Engineer: What is the target, and what binder do we start from?

Analyst: The target is a Mor transcription activator domain-containing protein from Methylococcaceae, possibly just one domain of it. The binder is a helical minibinder of 67 residues.

Engineer: Here is the target: MNPPPLPVQYLPEGLRTIADACGWDVMWKLWDNFAGGRLNVPKKPSDDNPIFLVLNSAESAVFCREFGGEILNIPKADAAKRAVRDQALRAERSAGMEINRLCLKYKLTYRQIQTICREDSPMPNNLSLFD

And the starting binder: MEMSDKEVRRLLIELMREIERTRSPEVLKEIGEILFALYQKALDTGNYMMVLKIAYIYEKLQEAMRQ

Here is the predicted structure of the unmutated complex.
Amino acid sequence: MNPPPLPVQYLPEGLRTIADACGWDVMWKLWDNFAGGRLNVPKKPSDDNPIFLVLNSAESAVFCREFGGEILNIPKADAAKRAVRDQALRAERSAGMEINRLCLKYKLTYRQIQTICREDSPMPNNLSLFD
Amino acid sequence: MEMSDKEVRRLLIELMREIERTRSPEVLKEIGEILFALYQKALDTGNYMMVLKIAYIYEKLQEAMRQ
Repeated sequence: MNPPPLPVQYLPEGLRTIADACGWDVMWKLWDNFAGGRLNVPKKPSDDNPIFLVLNSAESAVFCREFGGEILNIPKADAAKRAVRDQALRAERSAGMEINRLCLKYKLTYRQIQTICREDSPMPNNLSLFD
Repeated sequence: MEMSDKEVRRLLIELMREIERTRSPEVLKEIGEILFALYQKALDTGNYMMVLKIAYIYEKLQEAMRQ
């Protein structure tokens, strides 16, 4: 267990702010339930706001204390997931995995693998179509 | 496939709480070993949200170990 997990840099910055203020559990509950959404955070919890169906009473109180009156844009997850995928894929390629195996593993085309790994050419002349 | 995503999430919650509570370097080291195994499994299965959740907790583990 020597190397730390590398992909923490792909956690969107706004989520780190929530985690720092309210804790990991609140950050992940909000991301899991509201990714891509826009949250108008009320100054106090209420039964009719979906945020407070996700958070327990203590979490709700902290969340409203820290962010009440603000609008939070919750990032989509897709870009972060693709970044983690691409990092893992690039590491396997650098360790010698053949592109055709990566295609099968990641369900991507040969060209997509080349692009992710920065192994593609500029727009080629006629011969590259047959290589 | 020994644990479901729900079971992994419950375990991660418990590990994070132990990271916040414990002063034991031996316990922190054991938590790191568990997190690494879960990280490898999540990568191997393409569960990239779980990879990010585990990476965040590992960052907090490293902060705790420096104190």

What is the site like?

Analyst: It is mostly helical. The target presents hydrophobic residues, including Pro7, Val8, Leu11, Trp24, Trp28, Trp31 and Val84, among charged ones such as Arg16, Asp20, Asp25, Asp32 and Lys81. Every structure and outcome here is computed rather than measured.

Engineer: The first candidate carries I13D, L52I, K53F and A55S. Do they help or hurt?

Analyst: They are predicted to help, and this becomes the template. The binder's Lys53 lay on the target's Trp28 and paired with Asp32; Phe53 gives up that salt bridge to nestle among Trp24, Met27, Trp28 and Trp31, a natural setting for an aromatic ring. Ile52 trades the target's Trp31 for Leu11 and Lys81, and Ser55 adds a hydrogen bond to the backbone of its Val8. Asp13 sits awkwardly near the target's Asp25. No single mutation can take the credit.

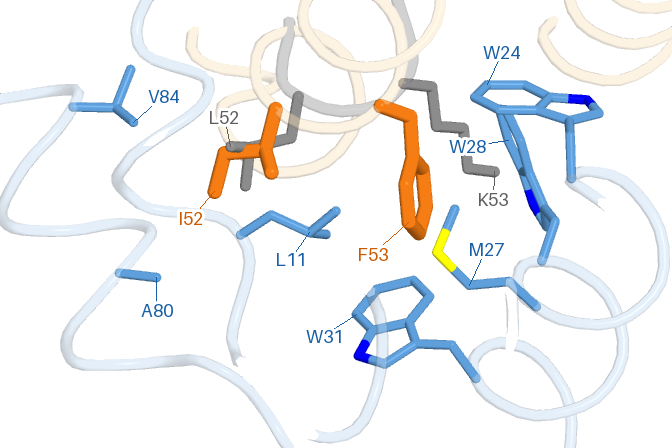
L52I and K53F near the target's Leu11, Trp24, Trp28 and Trp31, with old side chains gray, new ones orange and target residues blue. Throughout, dashed lines are the polar contacts of just the one model drawn; the text goes by what most predictions agree on, which may be fewer bonds.

Engineer: How would R9Q, V51A, I52K and Y56R change engagement with the target?

Analyst: Predicted engagement weakens sharply, leaving no reliable binding mode. In the template's third helix, Val51 and Ile52 cover the target's Val84, while Tyr56 rests on Leu11 and Trp24 and hydrogen-bonds to Asp20. Placing charges against that hydrophobic surface is a plausible cause.

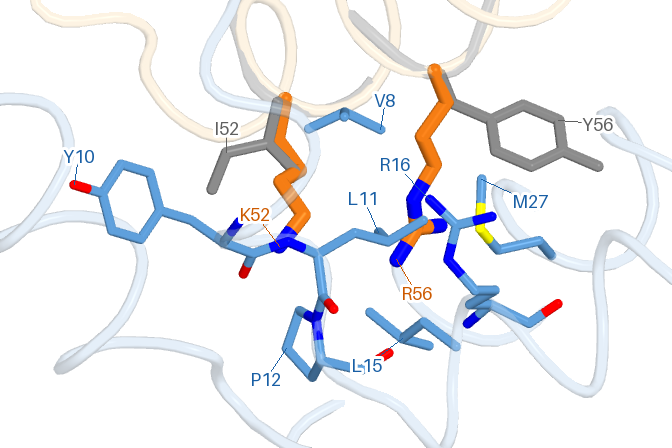
I52K and Y56R laid onto the template's pose, near the target's Tyr10, Leu11 and Arg16.

Engineer: Say we engineer in F36L. Gain, loss, or no real change?

Analyst: No real change in predicted binding, so we keep the template. This second-helix position merely swaps the target's Met1 for Pro4, at the start of its chain.

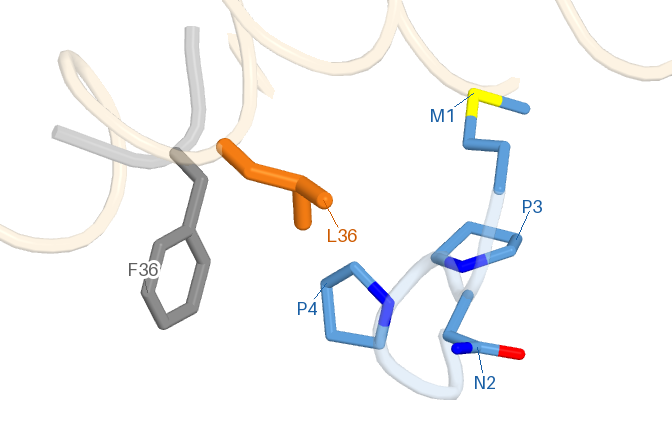
F36L beside the target's Met1 through Pro4.

Engineer: Does the binder bind better with R9A?

Analyst: Yes, far better in the predictions, and this is the new template. In the first helix, Arg9 formed a salt bridge with the target's Asp25 and leaned on Trp28. Ala9 loses the bridge but touches both Trp24 and Trp28. A small side chain probably lets the helix settle against those rings.

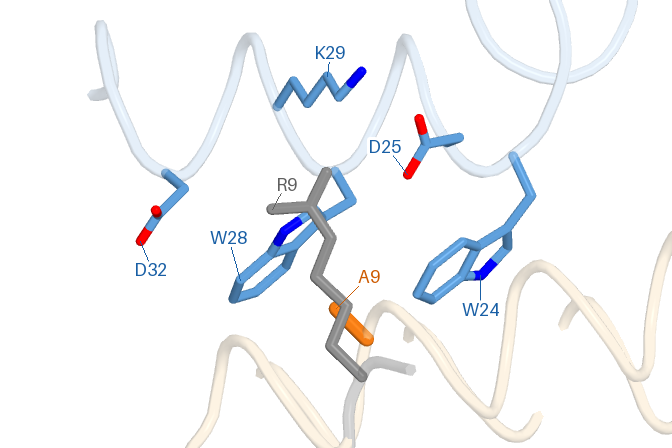
R9A near the target's Trp24, Asp25 and Trp28.

Engineer: So if I introduce K6E, does binding go down?

Analyst: Yes, predicted binding drops steeply. The binder's Lys6 only grazes the target's Trp28 and Asp32, but Glu6 brings a negative charge close to Asp25. Repulsion may explain why the binder's Ala9 and Leu12 leave Trp24, and why Phe53 loses its backbone hydrogen bond to that tryptophan.

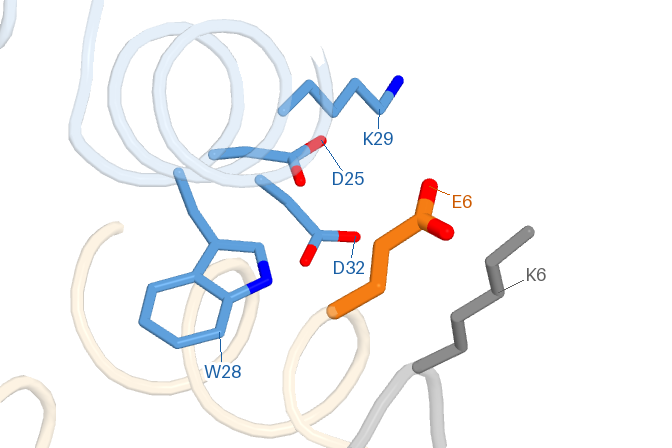
K6E near the target's Asp25, Trp28 and Asp32.

Engineer: I'd welcome your opinion on whether F36L pushes affinity up or down on this newer template.

Analyst: Far down, by the computation. Neither Phe36 nor Leu36 keeps a steady hold on the target here, although the binder's Phe53 loses its hydrogen bond to Trp24. Direct contacts don't explain the drop, and a mutation tolerated on one template need not be tolerated on another.

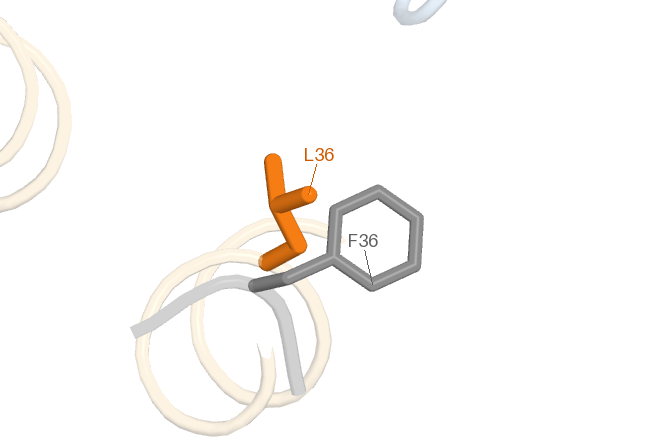
F36L, with no target residue close enough to be drawn.

Engineer: Do K6F, L12I, L43V and M50Y help or hurt?

Analyst: They are predicted to hurt badly, and no dependable complex emerges. The template's Leu12 lies on the target's Trp24 and Met50 on Trp28, while Lys6 and Leu43 make only glancing contact. Reshaping the side chains around those rings may spoil the fit, but the mutations can't be separated.

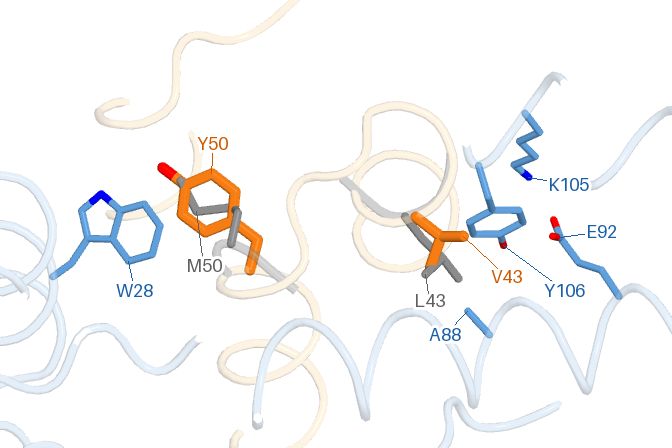
L43V and M50Y with the target's Trp28, Ala88 and Tyr106.

Engineer: How would Y48E change engagement?

Analyst: Modelled engagement weakens greatly, with no convincing placement of the binder. Tyr48, on the third helix, lies against the target's Lys81, Val84 and Arg85. Glutamate might seem a good match for those positive charges, but the patch apparently prefers a broad ring across its hydrocarbon portions.

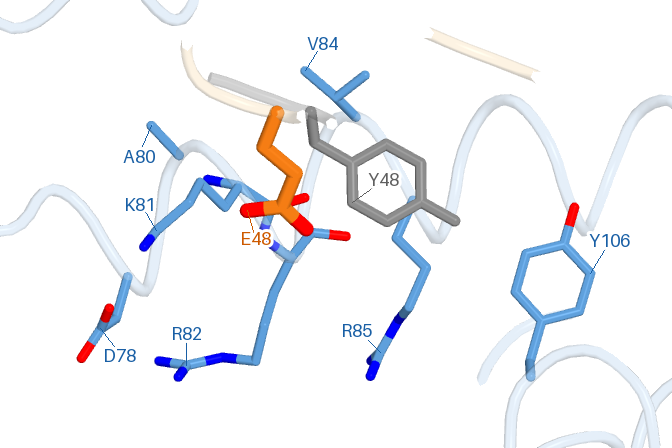
Y48E laid onto the template's pose, near the target's Lys81, Val84 and Arg85.

Engineer: Say we make it Y48F. Gain, loss, or no real change?

Analyst: A predicted loss, though a smaller one. Phe48 keeps the same target neighbors and adds Tyr106, but the binder's Met50 slips off Trp28 and Ser55 packs less against Val8. The hydroxyl seems to matter, although no hydrogen bond accounts for it.

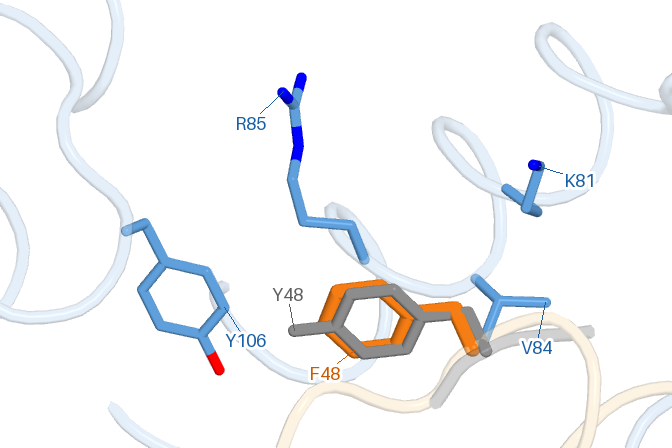
Y48F among the target's Lys81, Val84, Arg85 and Tyr106.

Engineer: Does it bind better with Y48M, I52F, F53M and Y58F?

Analyst: No, the prediction is far worse, and the binding mode is uncertain. The binder's Tyr58 has no steady contact, but Tyr48, Ile52 and Phe53 are all well engaged. Removing rings at 48 and 53 while enlarging 52, beside the target's Tyr10 and Leu11, likely upsets their fit.

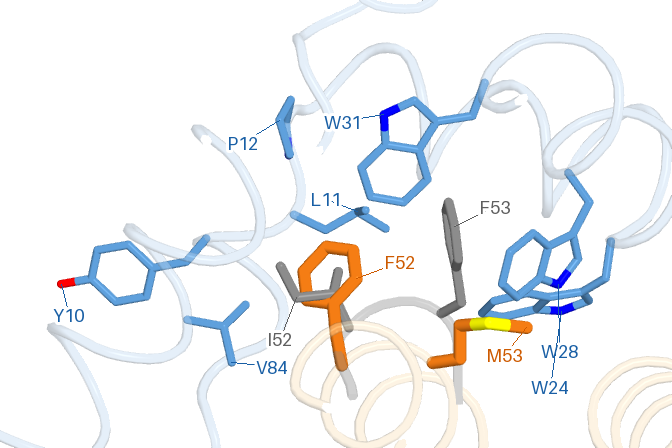
I52F and F53M near the target's Tyr10, Leu11, Trp24 and Trp31.

Engineer: If I introduce Y48F, M49W, S55D and I57V, does binding go down?

Analyst: Yes, it is expected to fall a long way, and the binder shifts position. Met49 touched the target's Trp31, Ala77 and Lys81, whereas Trp49 finds no steady partner. The binder's Phe48 loses Arg85, Asp55 loses the hydrogen bond to Val8, and Val57 leaves Trp24. Y48F is already unfavorable alone, and the others may compound it.

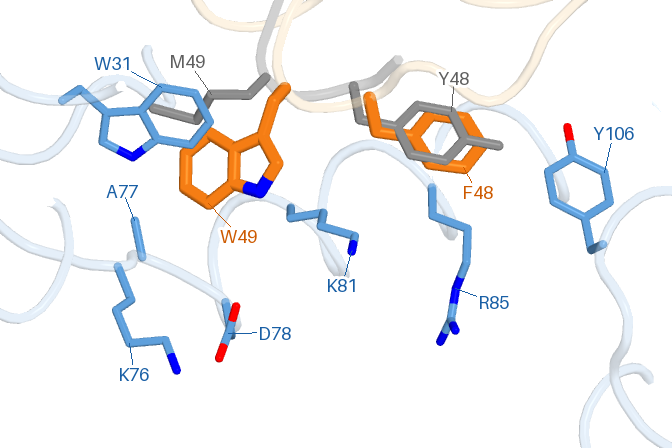
Y48F and M49W near the target's Trp31, Ala77, Lys81 and Arg85.

Engineer: Would you say L12M, L43Y, I52A and F53L push affinity up or down?

Analyst: Predicted affinity goes far down, with no trustworthy pose. Shrinking the binder's Ile52 and Phe53 probably leaves gaps over the target's Leu11, Val84 and tryptophans, though the mutations at 12 and 43 may contribute.

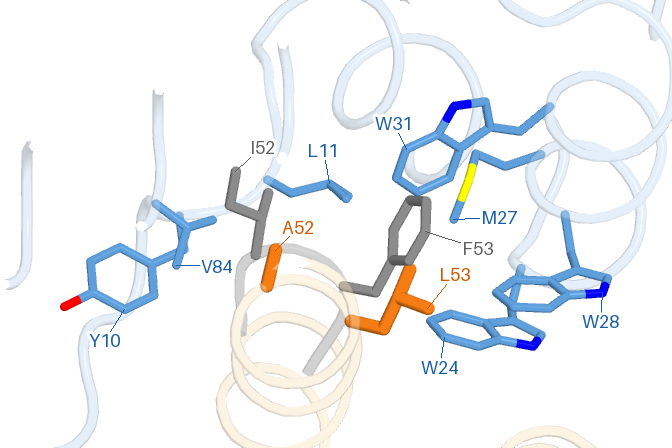
F53L and I52A near the target's Leu11, Trp24, Trp28 and Val84.

Engineer: Do S24D, E30R, K41E and I57P help or hurt?

Analyst: Neither, in the predictions, so the template stays. Binder positions 24, 30 and 41 have no steady target contact before or after. Pro57 still touches the target's Trp24, as Ile57 did. That tolerance is surprising, since proline usually disrupts helices.

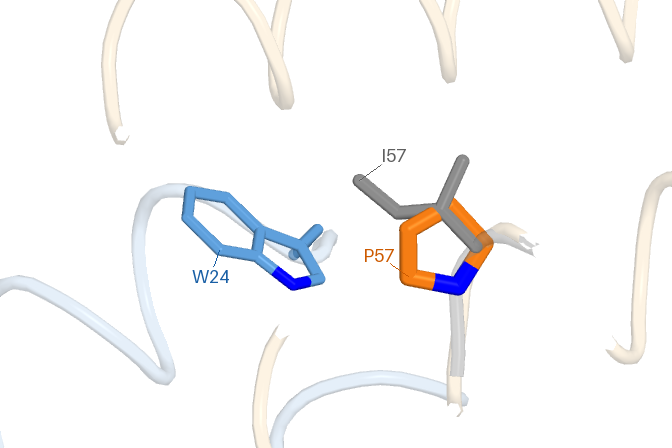
I57P beside the target's Trp24.

Engineer: How would M16K change engagement?

Analyst: It weakens predicted engagement greatly. Both Met16 and Lys16, on the binder's first helix, only brush the target's Trp24, so the contacts offer little explanation. A charge may be unwelcome beside that ring or within the binder's own packing.

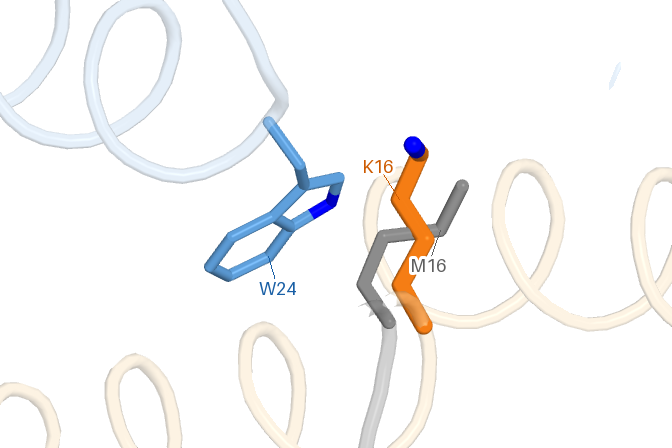
M16K beside the target's Trp24.

Engineer: Say we put in S55Q. Gain, loss, or no real change?

Analyst: A large predicted loss. Ser55 tucks against the target's Pro7 and Val8 and hydrogen-bonds to the Val8 backbone. Gln55 gives that up and only skims Tyr10, Val84 and Gln87, while the binder's Tyr56 comes off Trp24. The space seems too tight for a longer side chain.

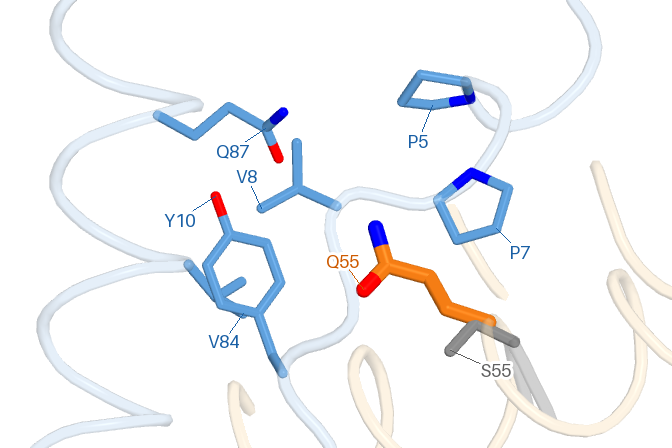
S55Q near the target's Pro7, Val8, Tyr10 and Gln87.

Engineer: Does it bind better with I57L?

Analyst: No, it is predicted to bind worse. Leu57 still meets the target's Trp24, but the binder's Phe53 loses its hydrogen bond there and Ser55 packs less against Val8. Since proline is tolerated in another candidate, these contacts yield no simple rule for the position.

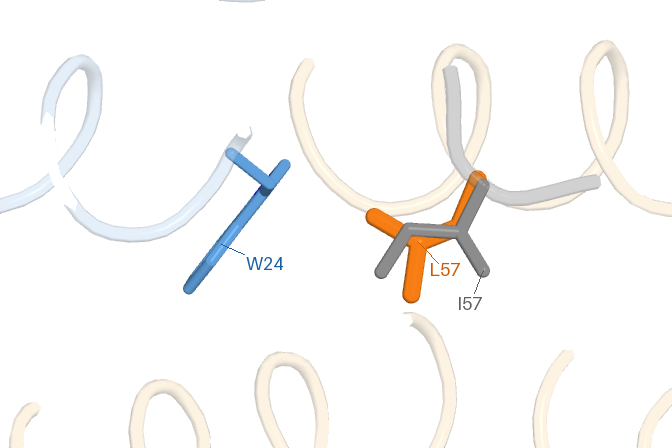
I57L beside the target's Trp24.

Engineer: If I introduce A9N, M50W, S55A and I57W, does binding go down?

Analyst: Yes, computed binding drops heavily. The binder's Asn9 gains a hydrogen bond to the target's Trp24, and Trp50 and Trp57 both lie on that ring, yet Leu12 loses touch with it. Ala55 leaves the target's Pro7 and Val8 for Leu6, without serine's hydrogen bond. Crowding around Trp24 is a possible cause.

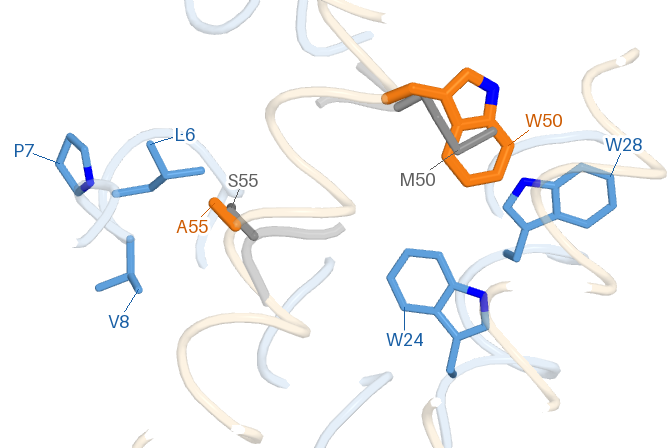
S55A and M50W near the target's Leu6, Val8, Trp24 and Trp28.

Engineer: Which design comes out best overall?

Analyst: The template carrying R9A, I13D, L52I, K53F and A55S. It is predicted to bind far better than the start, with a confidently modelled interface.

Its sequence is: MEMSDKEVARLLDELMREIERTRSPEVLKEIGEILFALYQKALDTGNYMMVIFISYIYEKLQEAMRQ

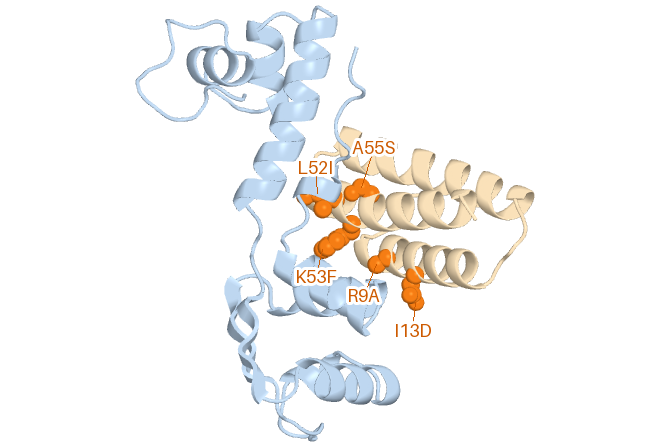
The whole final complex, with the target pale blue, the binder pale orange and side chains that differ from the start as orange spheres.

Engineer: So what does this target want from a binder?

Analyst: The predictions favor a closely fitted, largely hydrophobic third helix. That means tyrosine at 48 across the target's Lys81, Val84 and Arg85, and a small serine at 55 against Pro7 and Val8. Support for Met49, Val51, Ile52, Tyr56 and the Phe53 ring among the target's tryptophans comes only from contacts and combined mutations. At the edge, the binder's Glu59 and Lys60 pair with the target's Arg16 and Asp20.

On the first helix, they favor a small alanine at 9 against the target's Trp24 and Trp28, even at the cost of a salt bridge. They disfavor glutamate at binder positions 6 and 48, lysine at 16 and a longer side chain at 55. Even conservative swaps at 36, 48 and 57 can cost predicted binding.